# Interface mutations in a nanobody designed against an ArsR family regulator

The target was an ArsR family transcriptional regulator from Alphaproteobacteria, or possibly one domain of it. Its site combined helical surfaces with neighbouring loops.

Target sequence: MTADSAFLAHLKEDRRLVVLRLLKEAGGSANDSILEVGLQQLGHRRGLTREVVRTELEWLKERRLVTLEMFKDTVMVASITARGASVADGHEKVEGVKVPSIF

Starting nanobody sequence: QVQLQESGGGLVQAGGSLRLSCTVSGRSINDGFYGWFRQAAGKGREFVAAMRGRLGLTYHTDSVKGRFTISKDSAKNTMYLQMNSLKPEDTAVYYCAHSDDIGFLYDPEDADNWGQGTQVTVSS

Modelled complex:
């Protein structure tokens, strides 16, 4: 069964915002394993893998919302940028990232 | 098993306010997604508002944004929908729902549990 492309886009948009907010909660940085667990706890359970998490992190890096560092080819660490924090707080909009509710 | 109980529906004049409550048993209100859907006569269930149990994230459909506020009381394990500036087009049966998967915001069939519904009627 093929997922609706609009649903997949909305899912990715929410996932990206959640990643940015998890990074802020963690004091600015977290590794991909911690982010994977956090995403699962926050409703992204079906089809979530380490590779999906890394794909979202690369997407965020391309838009300068995070920086990425690999340790020994096994651990990817993401650090939120000032732009990423602005997007997470709703002060800046980036196509492909869910705009947070004000409530 | 997760059970959801709505209350607070009723008849109200246009421009008025109501607060709906959804009491959750069998699960913490802080785990997963909880939300409100509504069903007008002859229509399918449509998304109204939802909250994630963590990170302060809430979601609202455009037609209620600024008028409806979703919130929770963790001590009472209860979710609320504060509805202000009500309009006749808000008339519907309102349901609370629970899911562990974000998909339910986009497809009601993805909800894991539903309440029984509470009628809200807005007269002009």
């Amino acid at each position: 069964m093929t997922a609706d492309s609009a649903f997949l886009a909305h899912l990715k948009e929410d996932r990206r915002l959640v990643v940015l907010r998890l990074l802020k909660e963690a004091g600015g940085s977290a590794n991909d394993s911690i982010l994977e667990v956090g995403l699962q706890q926050l409703g992204h359970r079906r089809g979530l893998t380490r590779e999906v998490v890394r794909t979202e992190l690369e997407w965020l890096k391309e838009r300068r919302l995070v920086t990425l560092e690999m340790f020994k080819d096994t651990v990817m660490v993401a650090s939120i940028t000032a732009r990423g924090a602005s997007v997470a707080d709703g002060h800046e909009k980036v196509e492909g990232v869910k705009v947070p509710s004000i409530f | 098993q997760v059970q959801l109980q709505e209350s607070g529906g009723g008849l109200v004049q246009a421009g008025g306010s109501l607060r709906l409550s959804c009491t959750v048993s069998g699960r913490s209100i802080n785990d997963g997604f909880y939300g409100w859907f509504r069903q007008a006569a002859g229509k399918g269930r449509e998304f109204v508002a939802a909250m994630r149990g963590r990170l302060g994230l809430t979601y609202h459909t455009d037609s209620v944004k600024g008028r409806f506020t979703i919130s929770k009381d963790s001590a009472k394990n209860t979710m609320y929908l504060q509805m202000n500036s009500l309009k006749p087009e808000d008339t519907a049966v309102y349901y609370c729902a629970h899911s562990d998967d974000i998909g339910f915001l986009y497809d009601p069939e993805d909800a894991d549990n539903w309440g029984q519904g509470t009628q809200v009627t807005v007269s002009s």

All structures and binding outcomes were predicted, and none was measured. Residues were numbered sequentially along each chain, without an antibody scheme. Every mutation was in the 124-residue binder, and each candidate was built on and compared with the baseline, the best design up to that point.

## The CDR2 loop and CDR3

Candidate 1 combined Arg54 to Asn with Asp100 to Tyr. Arg54, in CDR2, had formed a salt bridge with target Glu25 and rested against target Leu42, while Asp100, in CDR3, had grazed target Gly43 and Arg45. The pair was expected to weaken binding. No reliable pose emerged, and neither mutation could be blamed separately.

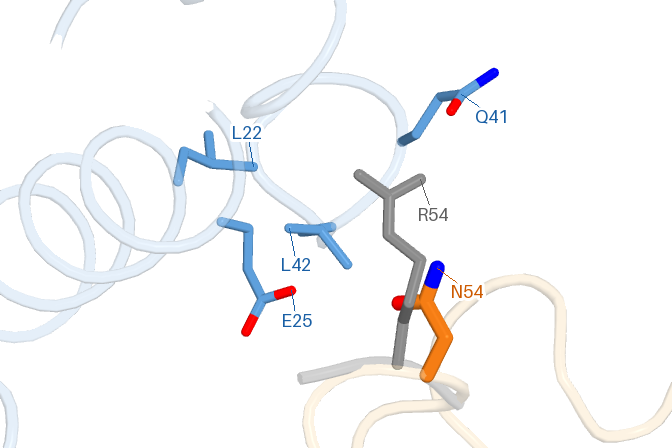
Arg54 to Asn (old side chain gray, new orange), with target Leu22, Glu25, Gln41 and Leu42 in blue. In every panel, a dashed line is a polar contact in that particular model; only those that persist from model to model count as bonds in the text.

Candidate 2 changed Gly53 to Ile in CDR2 and Leu105 to Met in CDR3, where neither residue had held a steady target contact. The variant was predicted to bind better and became the baseline. Ile53 lay against target Phe103, while Met105 found no steady partner, and packing by binder Phe33 and Asp101 was lost. The new hydrophobic contact may have helped, although its effect was not isolated.

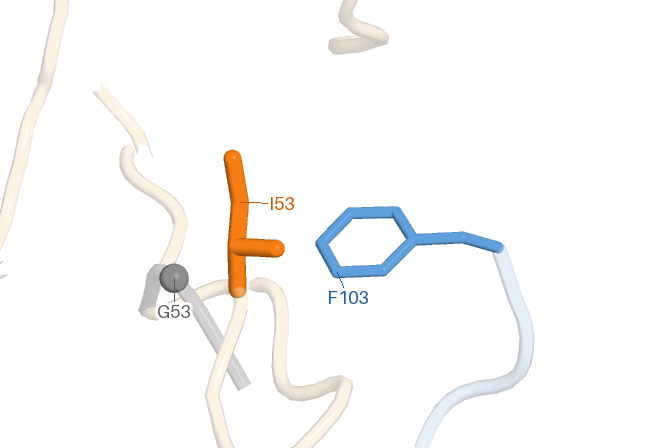
Gly53 to Ile beside target Phe103, with the old binder laid onto the new pose.

Candidate 3 changed Tyr106 to Asp in CDR3, removing a ring that had touched target Phe7 and hydrogen-bonded to target His10. This yielded a binder predicted to be about equivalent to the baseline, which was retained. Asp106 still touched target Phe7 but approached the like charge of target Asp4, and binder Arg54 lost its salt bridge and packing. Apparently neither the ring nor that bridge was essential.

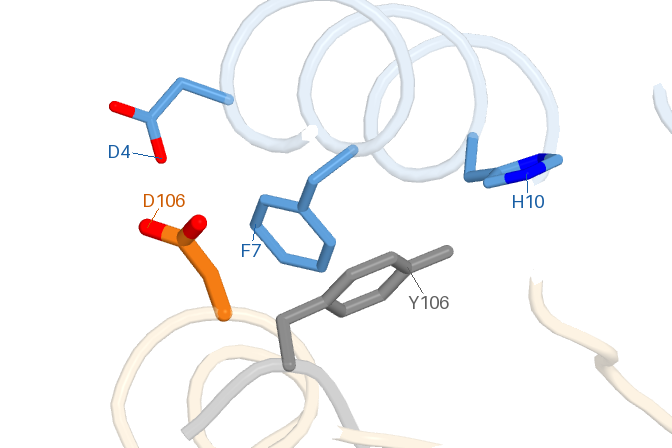
Tyr106 to Asp near target Asp4, Phe7 and His10.

## Contacts around target Asp14 and the flanking loops

Candidate 4 paired Met51 to Phe in CDR2 with Asp101 to Met in CDR3. Met51 had leaned on target Phe103, and Asp101 had formed a salt bridge with target Arg46. Under these mutations, computed affinity fell sharply. The binder could not be placed reliably, so crowding by the rigid ring and loss of the charge pair both remained possible causes.

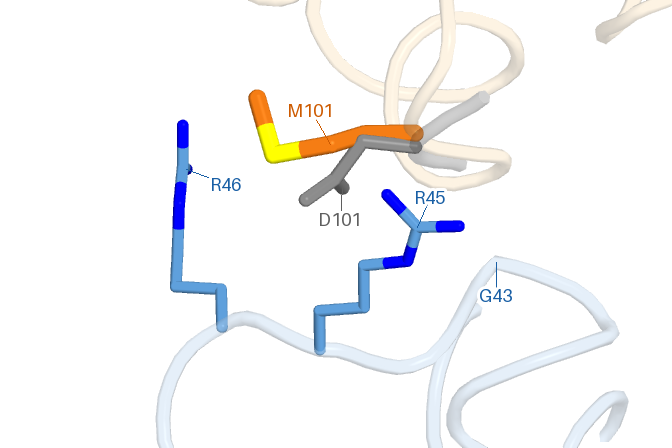
Asp101 to Met near target Gly43, Arg45 and Arg46.

Candidate 5 changed Met51 to Gly, beside target Phe103, and Ile102 to Lys in CDR3. Ile102 had nestled against target Asp14, Gly43 and His44, sharing a backbone hydrogen bond with the glycine. The mutations were expected to weaken binding greatly. The pose was uncertain, but both removed hydrophobic side chains, and partly burying a lysine could have been costly even near an aspartate.

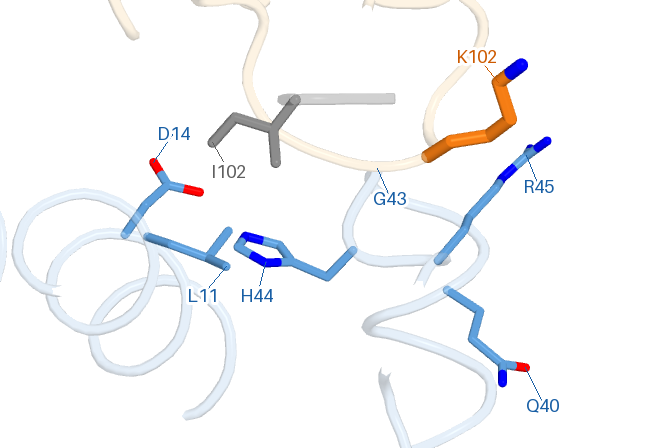
Ile102 to Lys, laid onto the earlier pose, near target Leu11, Asp14, Gly43 and His44.

Candidate 6 carried Phe33 to Ser in CDR1 and Leu57 to Arg in CDR2. Phe33 had brushed target Leu42 and Gly43, while Leu57 had sat against target Leu17, Lys98 and Pro100. The variant was predicted to bind far worse. No dependable complex was obtained. Arginine may have been repelled by target Lys98, or losing the aromatic ring may have unsettled the binder's loops.

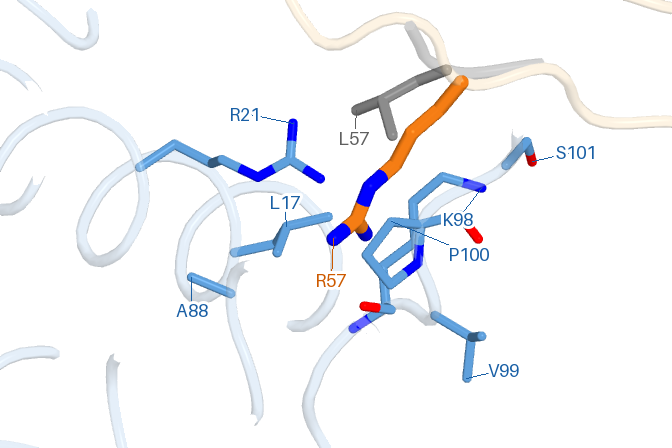
Leu57 to Arg, laid onto the earlier pose, near target Leu17, Arg21, Lys98 and Pro100.

Candidate 7 changed Gly56 to Asp and Tyr59 to Phe, both in CDR2. Gly56 had skimmed target Ser101 and Phe103, and Tyr59 had contacted target Asp14 and Lys98, hydrogen-bonding to the former. These mutations yielded a looser predicted binder. Asp56 made a backbone hydrogen bond to target Ser101, while Phe59 kept the packing but lacked the hydroxyl. That missing bond to target Asp14 was a plausible cause, as was the loss of glycine's flexibility.

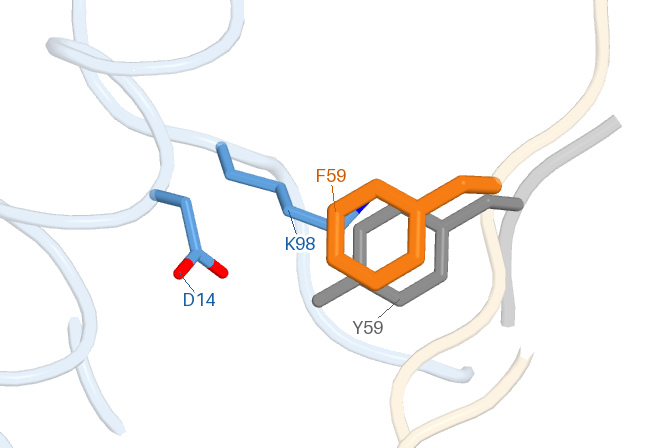
Tyr59 to Phe near target Asp14 and Lys98.

Candidate 8 combined Arg52 to Leu in CDR2 with Asp101 to Thr. Arg52 had formed a salt bridge with target Asp14 and a hydrogen bond to the backbone of target Leu42, while Asp101 had paired with target Arg46. Predicted affinity dropped steeply, and the pose became unreliable. Leucine could reproduce neither polar interaction of arginine, which probably contributed, although both salt bridges were removed together.

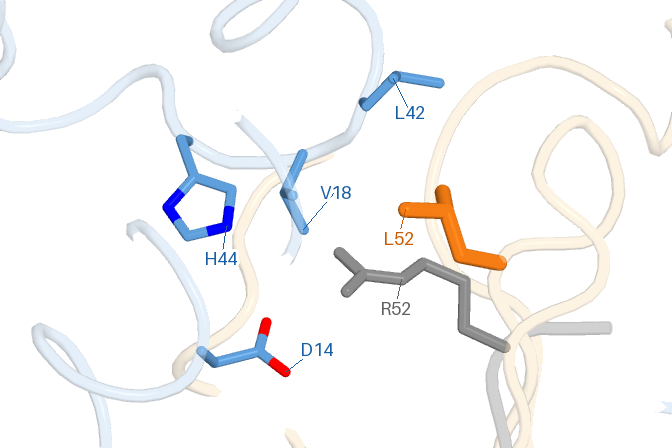
Arg52 to Leu near target Asp14, Val18, Leu42 and His44.

Candidate 9 changed Phe33 to Trp and Gly56 to Ala. Their contacts had been light, the first with target Leu42 and Gly43 and the second with target Ser101 and Phe103. The pair was expected to weaken binding severely. No trustworthy contacts were available to explain this, though one or both positions may have lacked room for added bulk.

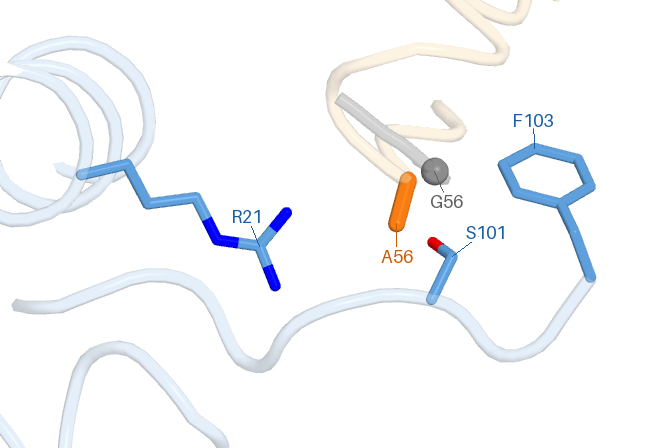
Gly56 to Ala near target Arg21, Ser101 and Phe103.

Candidate 10 paired Leu57 to Thr with Asp110 to Tyr in CDR3. Leu57 had touched target Leu17, Lys98 and Pro100, and Asp110 had formed a salt bridge with target Arg46. The variant was predicted to bind far better, and both mutations were carried forward. Thr57 made only glancing contacts, whereas Tyr110 lay against target Arg46 and hydrogen-bonded to it. An aromatic ring may have suited the flat guanidinium group better than a charge alone, or the smaller threonine may have eased the fit of CDR2.

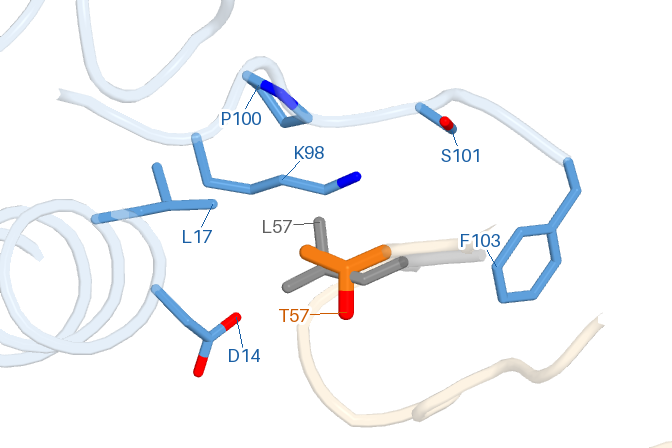
Leu57 to Thr near target Leu17, Lys98, Pro100, Ser101 and Phe103.

Candidate 11 changed Arg52 to Tyr and, in CDR3, Gly103 to Asp. Arg52 had still engaged target Asp14 and Leu42, while Gly103 had just reached target Phe7. The result was a looser binder in the model. Tyr52 only grazed target Leu42, and Asp103 formed a salt bridge with target Arg46. Together with candidate 8, this suggested that the arginine facing target Asp14 was hard to replace, even with a new charge pair elsewhere.

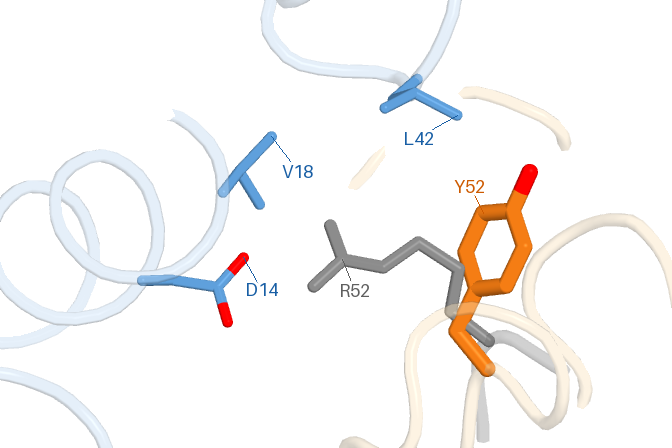
Arg52 to Tyr near target Asp14, Val18 and Leu42.

## The edges near target Glu25 and Phe7

Candidate 12 carried Ile53 to Ser and Arg54 to Ser. Ile53 had by then only brushed target Phe103, while Arg54 had contacted target Glu25 and Leu42. Under these mutations, computed affinity went down. Ser53 touched target Phe103, Ser54 grazed target Arg21 and Leu42, and binder Leu55 lost its packing on that leucine. Either the reduced hydrophobic bulk or the lost salt bridge could have contributed.

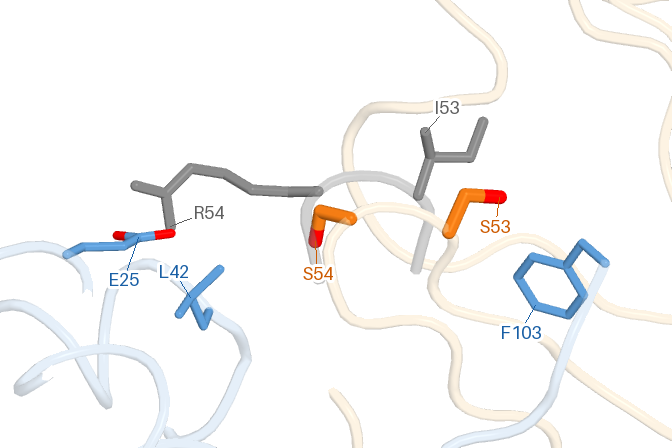
Ile53 to Ser and Arg54 to Ser near target Glu25, Leu42 and Phe103.

Candidate 13 combined Arg54 to Ser with Tyr106 to Asp, replacing the partner of target Glu25 and Leu42 and that of target Phe7 and His10. The pair was expected to improve binding and entered the baseline. Ser54 again made light contacts, and Asp106 rested on target Phe7. Binder Tyr59 gained packing against target His10 and Asp14, as did binder Met105 against target Phe7. Smaller side chains may have let these residues settle closer. Neither mutation had brought a gain in earlier candidates, so the benefit seemed to depend on context, and Ile53 to Ser became the likelier liability in candidate 12.

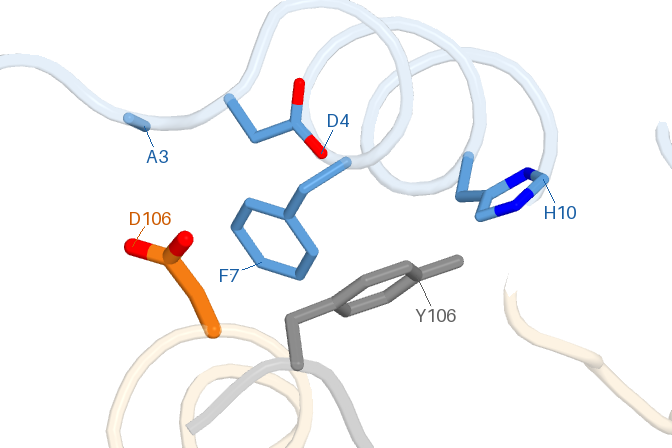
Tyr106 to Asp near target Ala3, Asp4, Phe7 and His10.

## CDR1 and the helix bearing target His10

Candidate 14 changed Asn30 to Ser, at a CDR1 position with no steady target contact. The variant was predicted to bind better and became the baseline. Ser30 also lacked a steady partner, but binder Arg52 gained packing on target Leu42. Binder Leu55 exchanged target Val18 for Leu17 and moved its backbone hydrogen bond from target Arg21 to Ser101. The effect appeared indirect, and the contacts did not reveal how it arose.

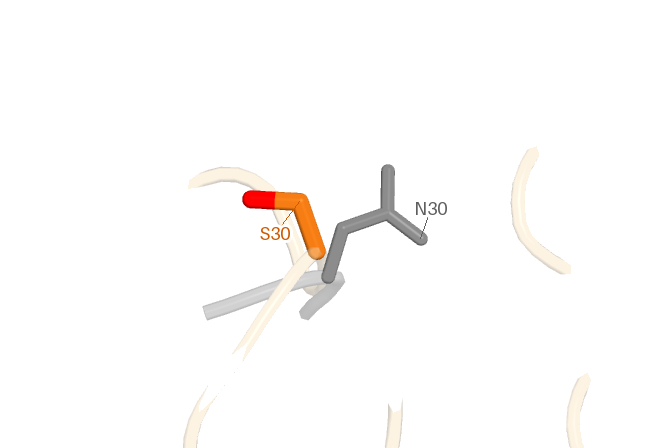
Asn30 to Ser, with no target residue close enough to be drawn.

Candidate 15 changed Tyr59 to His and Asp106 to Phe. Tyr59 had spanned target His10, Asp14 and Lys98, hydrogen-bonding to the aspartate, and Asp106 had touched target Ala3 and Phe7. This yielded a much looser predicted binder. His59 kept target Lys98 but bonded to target His10 instead, while Phe106 met target Phe7 and His10, both of which binder Met105 lost. As in candidate 7, losing the bond to target Asp14 may have mattered, though displacement of the methionine was also plausible.

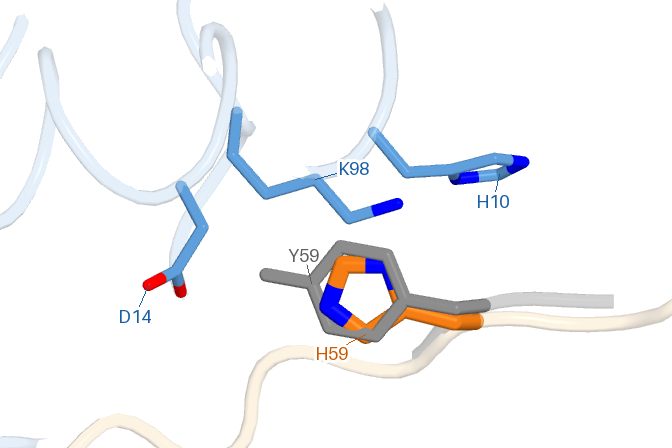
Tyr59 to His near target His10, Asp14 and Lys98.

Candidate 16 changed Ile102 to Thr. Ile102 had fitted against target Leu11, Asp14 and His44, with a backbone hydrogen bond to target Gly43. Under this mutation, predicted affinity went down. Thr102 kept that bond and added another to the same glycine, but no longer rested on target Asp14, and binder Asp106 came close to the like-charged target Asp4. The extra polar bond apparently did not compensate for a smaller hydrophobic surface.

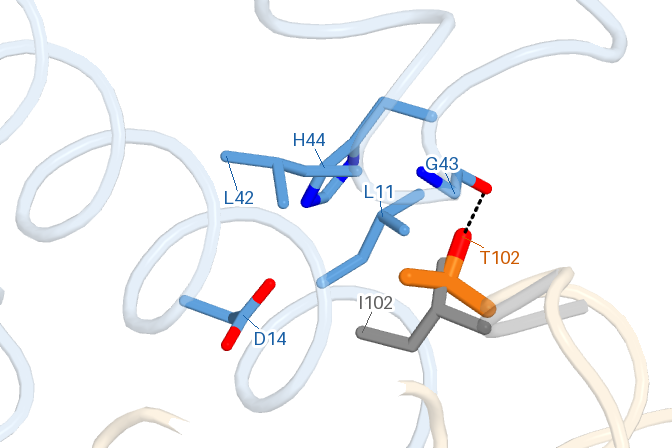
Ile102 to Thr near target Leu11, Asp14, Gly43 and His44.

## The whole interface

Candidate 14 was the best design overall, with a confidently modelled interface and far better predicted binding than the start. It carried Asn30 to Ser, Gly53 to Ile, Arg54 to Ser, Leu57 to Thr, Leu105 to Met, Tyr106 to Asp and Asp110 to Tyr.

Final nanobody sequence: QVQLQESGGGLVQAGGSLRLSCTVSGRSISDGFYGWFRQAAGKGREFVAAMRISLGTTYHTDSVKGRFTISKDSAKNTMYLQMNSLKPEDTAVYYCAHSDDIGFMDDPEYADNWGQGTQVTVSS

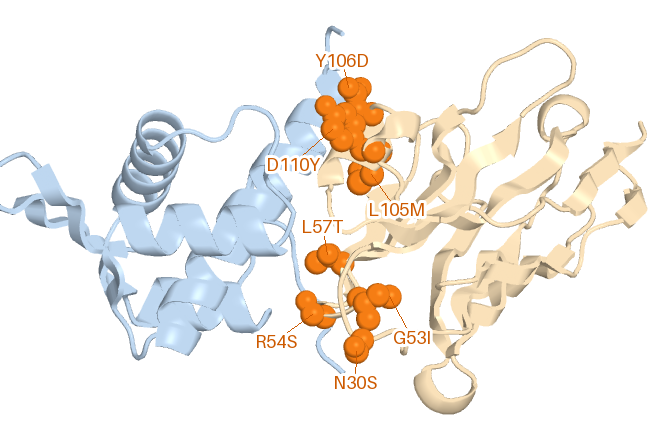
The final complex, with the target pale blue, the binder pale orange and side chains that differ from the start as orange spheres.

The predictions favored a binder that surrounded target Asp14, with Arg52 supplying a positive charge, Tyr59 a hydrogen-bonding ring and Ile102 a hydrophobic surface. Around this core, they favored Leu55 against target Leu17 and Arg21, a compact Thr57 beside target Lys98, Met105 against target Phe7 and His10, and an aromatic Tyr110 on target Arg46. Hydrophobic Ile53 and small residues at binder positions 30, 54 and 106 accompanied gains, and the salt bridge to target Glu25 was dispensable.

The predictions disfavored replacing binder Arg52 or Tyr59, making position 102 polar, enlarging Gly56 or placing arginine at position 57. Candidates that altered binder Phe33, Met51 or Asp101 also fared poorly. Most of these preferences came from paired mutations, so the most direct evidence supported serine over asparagine at position 30 and isoleucine over threonine at position 102.